Mutating a nanobody against a KTSC domain-containing protein

A lysine on one strand of the target, a KTSC domain-containing protein from Pluralibacter, is the most distinctive residue of this site, reached by both the framework and the loops of the starting nanobody. Every structure and binding effect described here is computed, and none is measured.

Target sequence: MEIYANKKGTSGVKAYEIEQDSITVYFKNSSVYLYNASHPGSAVVAEMQKLARRGEGLNDYINQHVKADCFVLKR

Starting nanobody: QVQLVESGGGLVQAGGSLRLSCAASGSLGSKYIMGWYRQAPGKQRELVAAITSEGKIYYADSVKGRFTLSRDNAKNTVYLQMNSLKPEDTAVYYCNVWYDRDYWGQGTQVTVSS

Predicted starting complex, target first:
């Protein structure tokens, strides 16, 4: 599990896990979502992985470009 | 439910050192994050340093090389050794634990005078 830097301080993202073609996103409210090559697709996952490692823009990117195209692991 | 007990803040001259501690009471899950945030007047609360249950450590760029986070697993306690302190490090420092939601300490004032 990797710590999300949250450089702006306003994101609801707490942490993430990166695998070869996926990212699991942990939110401060305990919600957990899986994003992979099936949903939303490998290109979107690669961009999410980049934003996660940078520590800013991930949640905005999800809200604007990914929305609910994912797997709910914990609501 | 988790309770956090912080200690170690205070007033120090620039170039000095302080050591913060935070003990968590209660059970932590198998996946958690424990560490320190700080908030200066008029600024947003920012992550300073944190450690995951797996032992991965993060430092904010502004504190790398000056601050060291360590953990005593037997006591569920984290320590922040703050060296080469600068006036810009002046803030309220908050202990944080996350495992199902965020839990926060009461905050401890760190004041670095020039």
């Amino acid at each position: 599990m990797e710590i999300y830097a949250n450089k702006k301080g306003t994101s609801g993202v707490k942490a993430y896990e990166i695998e070869q073609d996926s990212i699991t996103v942990y939110f401060k409210n305990s919600s957990v979502y899986l994003y992979n090559a099936s949903h939303p697709g490998s290109a979107v996952v690669a961009e999410m992985q980049k934003l996660a490692r940078r520590g800013e823009g991930l949640n905005d990117y999800i809200n604007q470009h990914v929305k609910a195209d994912c797997f709910v692991l914990k609501r | 439910q988790v309770q956090l007990v912080e200690s170690g803040g205070g007033l120090v001259q620039a170039g000095g050192s302080l050591r913060l501690s935070c003990a968590a009471s209660g059970s932590l899950g198998s996946k958690y994050i424990m560490g320190w945030y700080r908030q200066a007047p008029g600024k947003q609360r920012e992550l300073v340093a944190a450690i995951t249950s797996e032992g991965k450590i993060y430092y904010a760029d502004s504190v790398k090389g000056r601050f060291t986070l360590s953990r005593d697993n037997a006591k569920n306690t984290v320590y922040l050794q703050m060296n080469s302190l600068k006036p810009e490090d002046t803030a309220v420092y908050y202990c944080n634990v996350w495992y199902d939601r965020d839990y926060w300490g009461q905050g401890t004032q760190v004041t670095v005078s020039s």

Numbering runs sequentially along each chain, with no antibody scheme. Target residues are marked as such, and all others belong to the nanobody. The lysine is target K14, met at the outset by I33, Y37, N96, W98 and D102. Each candidate is compared with the template, the best design so far.

1. Problem: Is predicted binding impaired by I33M in CDR1? Solution: Yes, severely. I33 rests against target M1, I3 and K14, whereas the methionine candidate cannot be placed reliably on the target. A compact, branched side chain probably fits this spot better than a long, flexible one.

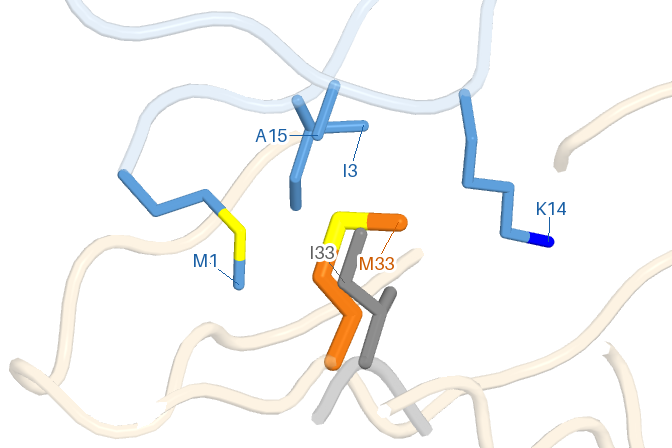
I33M beside target M1, I3, K14 and A15, with the old side chain gray, the new one orange and target residues blue. Each close-up shows one of several predicted models, with close polar atoms joined by dashes; the description keeps to bonds found in a majority of the models.

2. Problem: What is the predicted binding consequence of K56Q in CDR2? Solution: None. Glutamine still lies against target E2, trading the salt bridge for a hydrogen bond to the backbone of target I3. Elsewhere, E54 and D100 lose hydrogen bonds. The positive charge appears dispensable, and the template stays.

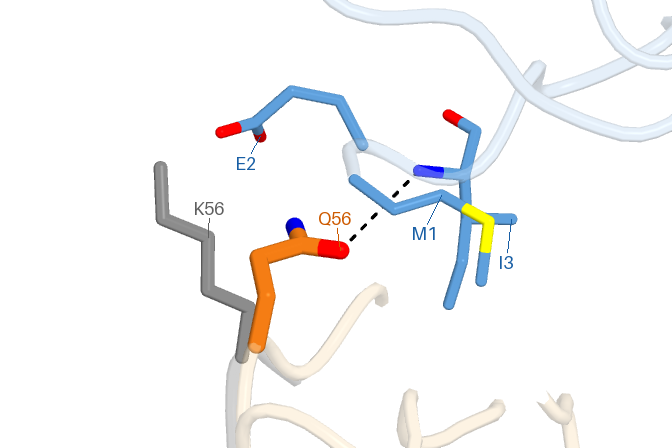
K56Q with target M1, E2 and I3.

3. Problem: Might you tell me whether K56R makes a weaker predicted binder? Solution: Not weaker, just about equivalent. Arginine reproduces lysine's packing and salt bridge with target E2, while D100 loses its backbone hydrogen bond to target S30. Any of these long, polar side chains seems to serve, and K56 remains.

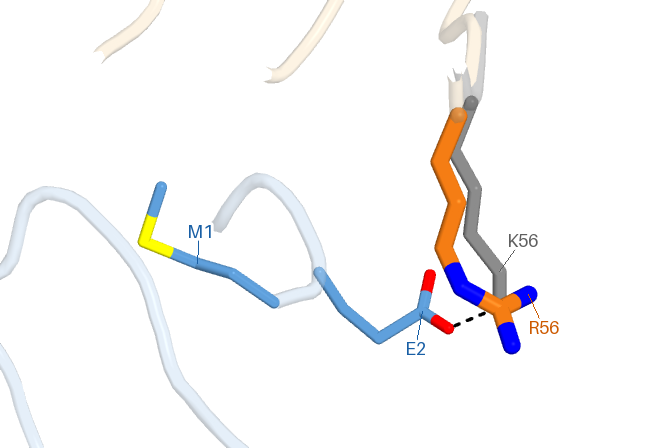
K56R with target M1 and E2.

4. Problem: Is predicted binding impaired by Y58W/W98F? Solution: Yes, greatly, and no dependable complex emerges. In the template, Y58 of CDR2 covers target I3 and A5. W98 of CDR3 nestles among target M1, K14, Y26 and K28 and hydrogen-bonds to that last residue's backbone. Phenylalanine lacks tryptophan's breadth and ring NH, but the larger ring at 58 could also be responsible.

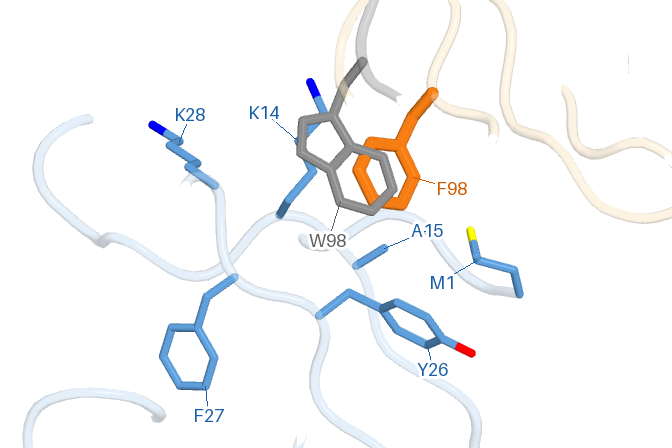
W98F with target M1, K14, A15, Y26, F27 and K28.

5. Problem: What verdict describes the predicted binding consequence of D102E in CDR3? Solution: Improvement. Glutamate keeps the salt bridge with target K14 and adds contact with target K28. Its extra methylene plausibly lets one acidic side chain reach both lysines. D102E enters the template.

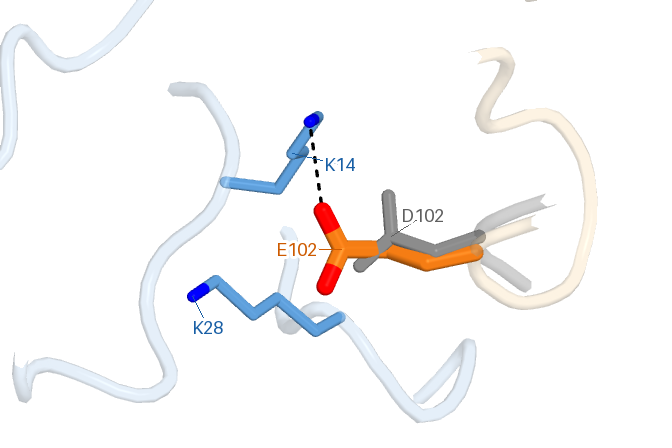
D102E with target K14 and K28.

6. Problem: I wonder whether S53E in CDR2 is expected to weaken binding. Solution: No, it is about equivalent. Serine and glutamate both merely graze target M1, so the added charge has no evident partner. K31 loses its hydrogen bond to target Y26, and T52 and E54 ease away from target M1, at no clear cost. S53 stays.

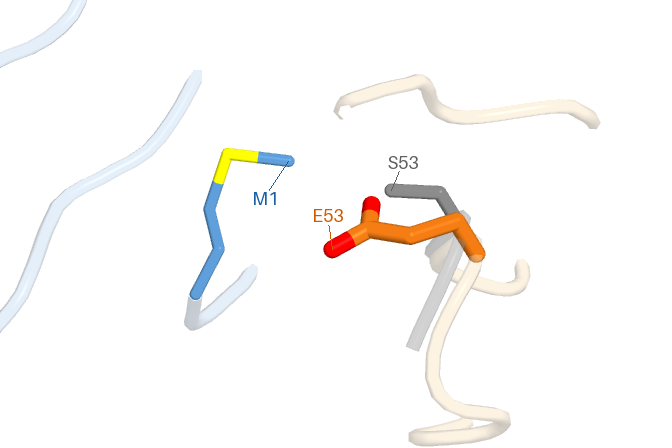
S53E with target M1.

7. Problem: Is predicted binding impaired by K31R/W98M? Solution: Yes, drastically, and the model finds no convincing arrangement. The template's K31, in CDR1, forms a salt bridge with target E17 and both touches and hydrogen-bonds to target Y26. Arginine keeps that charge, while methionine gives up the broad ring of W98. Losing the ring is the likelier cause, though the pair cannot be separated.

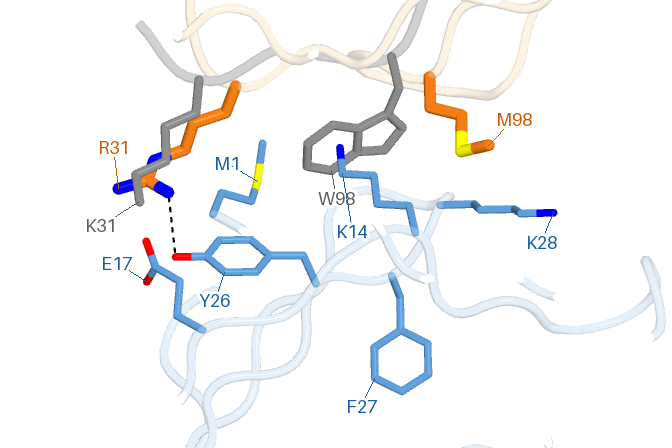
K31R/W98M with target M1, K14, E17, Y26, F27 and K28.

8. Problem: Describe briefly the predicted binding consequence of T52L in CDR2. Solution: Steep decline. Leucine meets target M1 and I3 just as threonine does, and E102 even gains a backbone hydrogen bond with target K28. However, nearby E54 loses its packing and hydrogen bond with target M1. The bulkier side chain may push this part of the loop out of place.

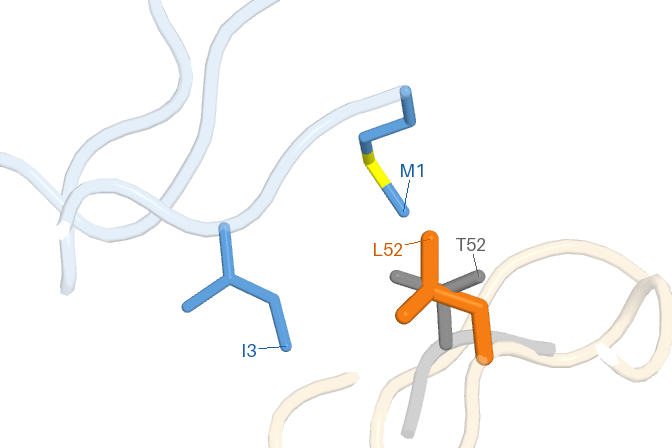
T52L with target M1 and I3.

9. Problem: Could you say whether E54M in CDR2 gives a weaker predicted binder? Solution: Yes, a weaker one. Glutamate lies against target M1 and hydrogen-bonds to its backbone, despite sitting near the like charge of target E17. Methionine removes that repulsion but keeps no lasting contact. The carboxylate may suit the start of the target chain well enough to outweigh the nearby acid.

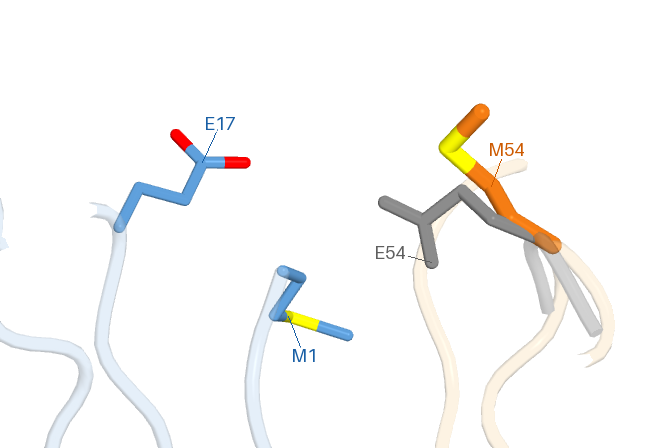
E54M with target M1 and E17.

10. Problem: Is predicted binding impaired by A50G in CDR2? Solution: Not at all; it is enhanced. Both residues only brush target I3, and K31 loses its hydrogen bond to target Y26, so the contacts do not explain the gain. Removing the methyl group might let neighbouring side chains settle. A50G joins D102E in the template.

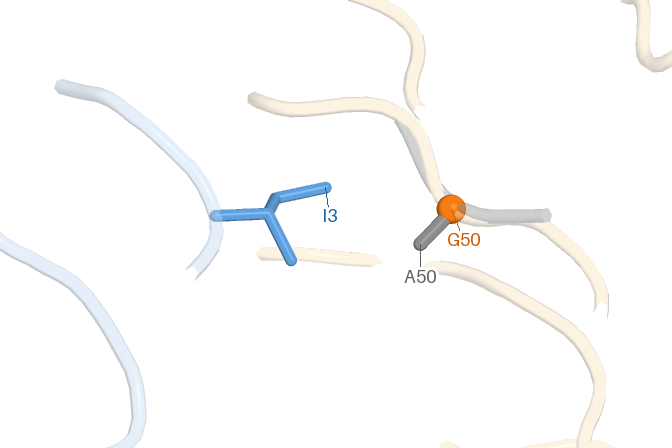
A50G with target I3.

11. Problem: Sum up the predicted binding consequence of E54R. Solution: Sharp decline. Arginine could in principle pair with target E17, but it finds no stable partner, and the hydrogen bond to the backbone of target M1 disappears. K31 regains its bond to target Y26 without rescuing the candidate. As with methionine, the lost carboxylate seems to matter more than the relieved repulsion.

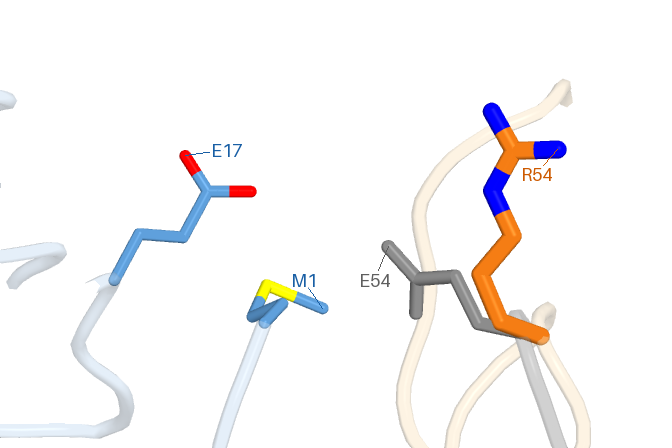
E54R with target M1 and E17.

12. Problem: I was wondering whether Y58K/D100H makes a weaker predicted binder. Solution: Not weaker, roughly equivalent. Lysine lies across target I3 and A5 as tyrosine does, presumably using its hydrocarbon stem. In CDR3, H100 keeps the backbone hydrogen bond with target S30 and adds a hydrogen bond to target K74, while K31 slips off target Y26. Gains and losses may cancel, and neither mutation is kept.

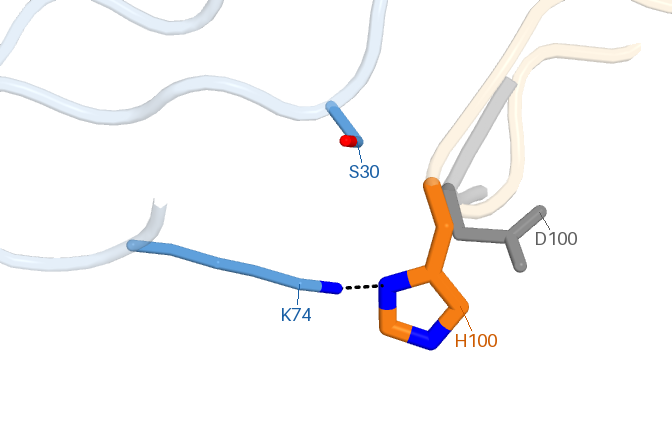
D100H with target S30 and K74.

13. Problem: Is predicted binding impaired by Y32W/N96Q? Solution: No, it is enhanced. In CDR1, W32 only skims target M1, like the tyrosine before it. In CDR3, Q96 preserves the hydrogen bond to target K14, while E54 loses its bond to target M1. A longer amide might reach the lysine more comfortably, or tryptophan might steady its loop, but the contacts cannot decide. Both mutations enter the template.

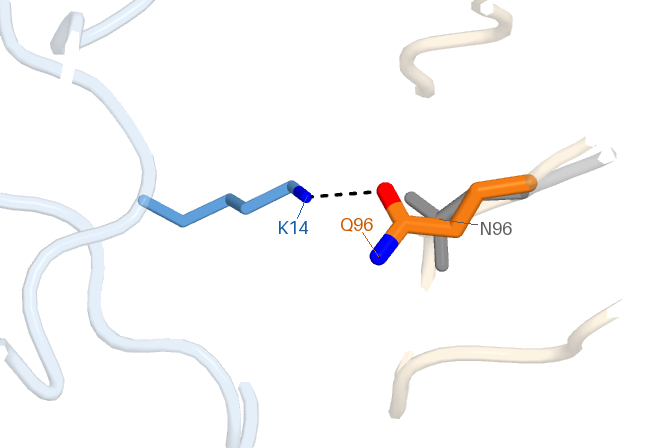
N96Q with target K14.

14. Problem: Describe briefly the predicted binding consequence of W32S/I51L. Solution: Large decline. Serine loses even the faint contact with target M1. In CDR2, residue 51 now brushes target F71 instead of target I3, and K56 no longer rests against target E2, suggesting a shifted pose. These marginal residues may support the loops, though neither mutation can be blamed alone.

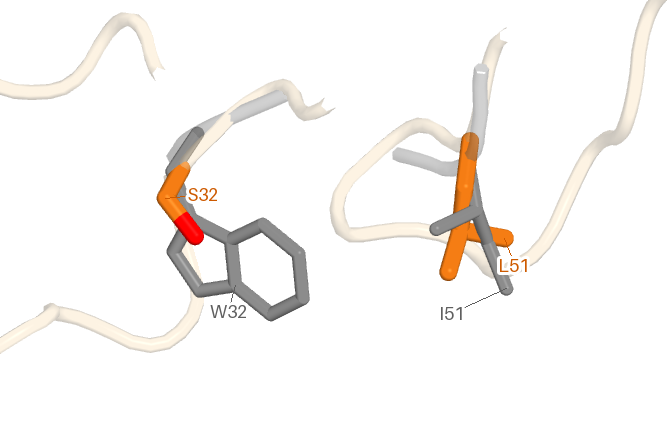
W32S/I51L, with the old binder laid onto the new pose and no target residue close enough to draw.

15. Problem: Might you tell me whether E54Y/D100L gives a weaker predicted binder? Solution: Yes, much weaker. Tyrosine still touches target M1 and avoids the like charge of target E17. Leucine settles against target S30, which aspartate only grazes in this template, and K31 gains a hydrogen bond to target Y26. These contacts do not explain the drop. It fits the earlier results at 54, but D100L may contribute.

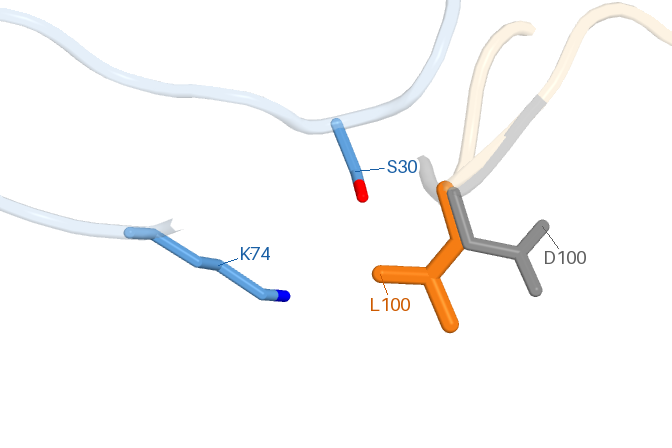
D100L with target S30 and K74.

16. Problem: Is predicted binding impaired by Y58H/Q96N? Solution: Yes, impaired. The smaller histidine keeps contact with target I3 but loses target A5, and the restored asparagine still hydrogen-bonds to target K14. E54 and W98 gain hydrogen bonds to the target backbone, to no avail. Reduced coverage at 58, the shorter amide at 96, or both could account for it.

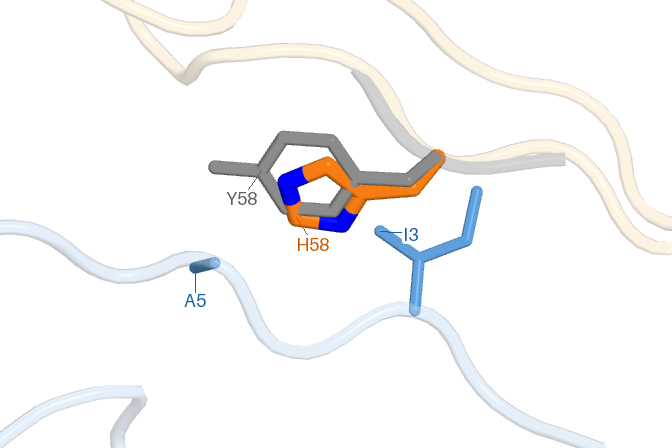
Y58H with target I3 and A5.

17. Problem: Sum up the predicted binding consequence of Y58H/W98E. Solution: Severe decline, with no trustworthy placement on the target. Glutamate might seem suited to target K14 and K28, but it cannot replace a flat ring lying against those lysines and target M1 and Y26. The previous candidate holds a pose with H58, which points toward W98E, although the two also differ at 96.

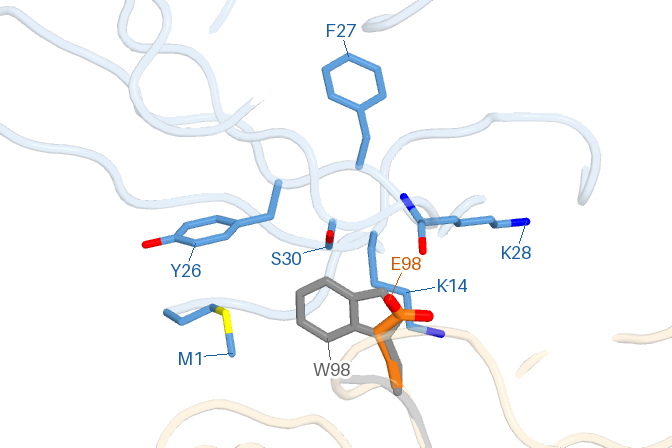
W98E with target M1, K14, Y26, F27, K28 and S30, the candidate laid onto the earlier design's pose.

18. Problem: I wonder whether I51L/Y58I is expected to weaken binding. Solution: Yes, it is predicted to be weaker. I58 still covers target I3 and A5, and residue 51 still just skims target I3. T52 loses contact with target M1, while K31 and E54 gain hydrogen bonds. The contacts give no clear cause, though altered branching at either position might reshape CDR2.

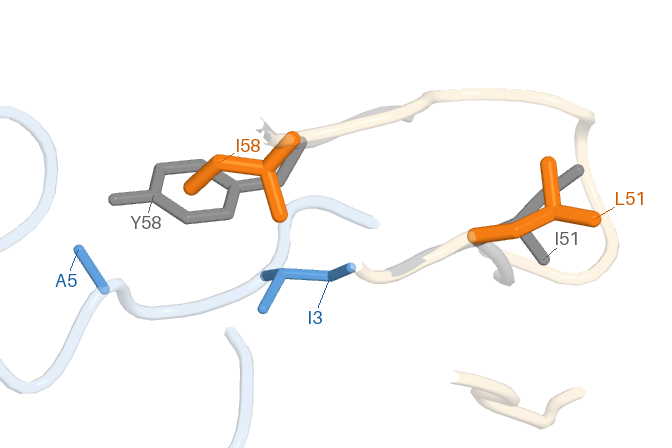
I51L/Y58I with target I3 and A5.

19. Problem: Is predicted binding impaired by W98I/E102I? Solution: Yes, profoundly, and no credible complex forms in the model. The candidate gives up both the W98 ring and the salt bridges from E102 to target K14 and K28. Isoleucine offers neither a broad face nor a charge to these lysines, so either loss could matter. The template stays.

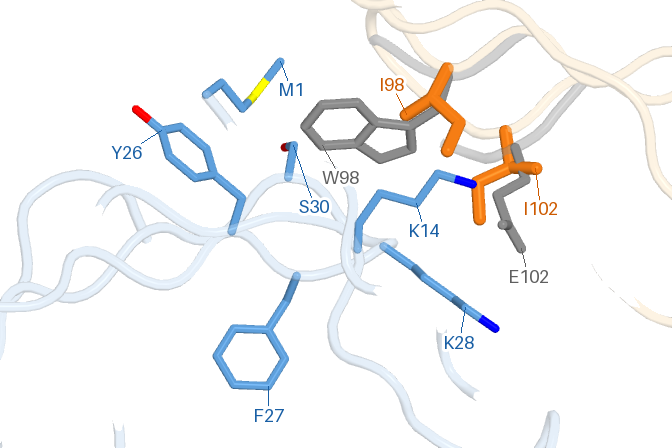
W98I/E102I with target M1, K14, Y26, F27, K28 and S30, the candidate laid onto the earlier design's pose.

The best design overall is candidate 13, carrying Y32W/A50G/N96Q/D102E. It is predicted to bind far better than the starting nanobody, and its interface is modelled with confidence.

Final nanobody: QVQLVESGGGLVQAGGSLRLSCAASGSLGSKWIMGWYRQAPGKQRELVAGITSEGKIYYADSVKGRFTLSRDNAKNTVYLQMNSLKPEDTAVYYCQVWYDREYWGQGTQVTVSS

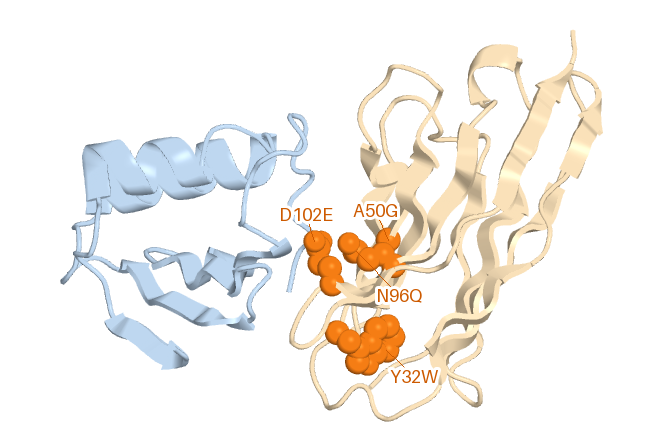
The whole final complex, with the target pale blue, the nanobody pale orange and side chains that differ from the start as orange spheres.

The predictions favor a binder that surrounds target K14. Y37 and Q96 supply hydrogen bonds, and glutamate at 102, preferred to aspartate, pairs with both target K14 and K28. Tryptophan at 98 spans these lysines and target M1 and Y26. Every candidate replacing it loses a reliable pose, although each also carries a second mutation.

Around target M1 and I3, the predictions favor compact side chains, namely I33, T52 and G50, along with glutamate at 54 despite the nearby target E17. That acid is met by K31, and Y58 covers target I3 and A5. W32 is favored together with Q96, and I51 is best retained, since both candidates with leucine there decline. There is more freedom at 53 and 56, and perhaps at 58 and 100, where lysine and histidine are tolerated together. The predictions argue against methionine at 33, leucine at 52, removing the acid at 54 and giving up the tryptophan at 98.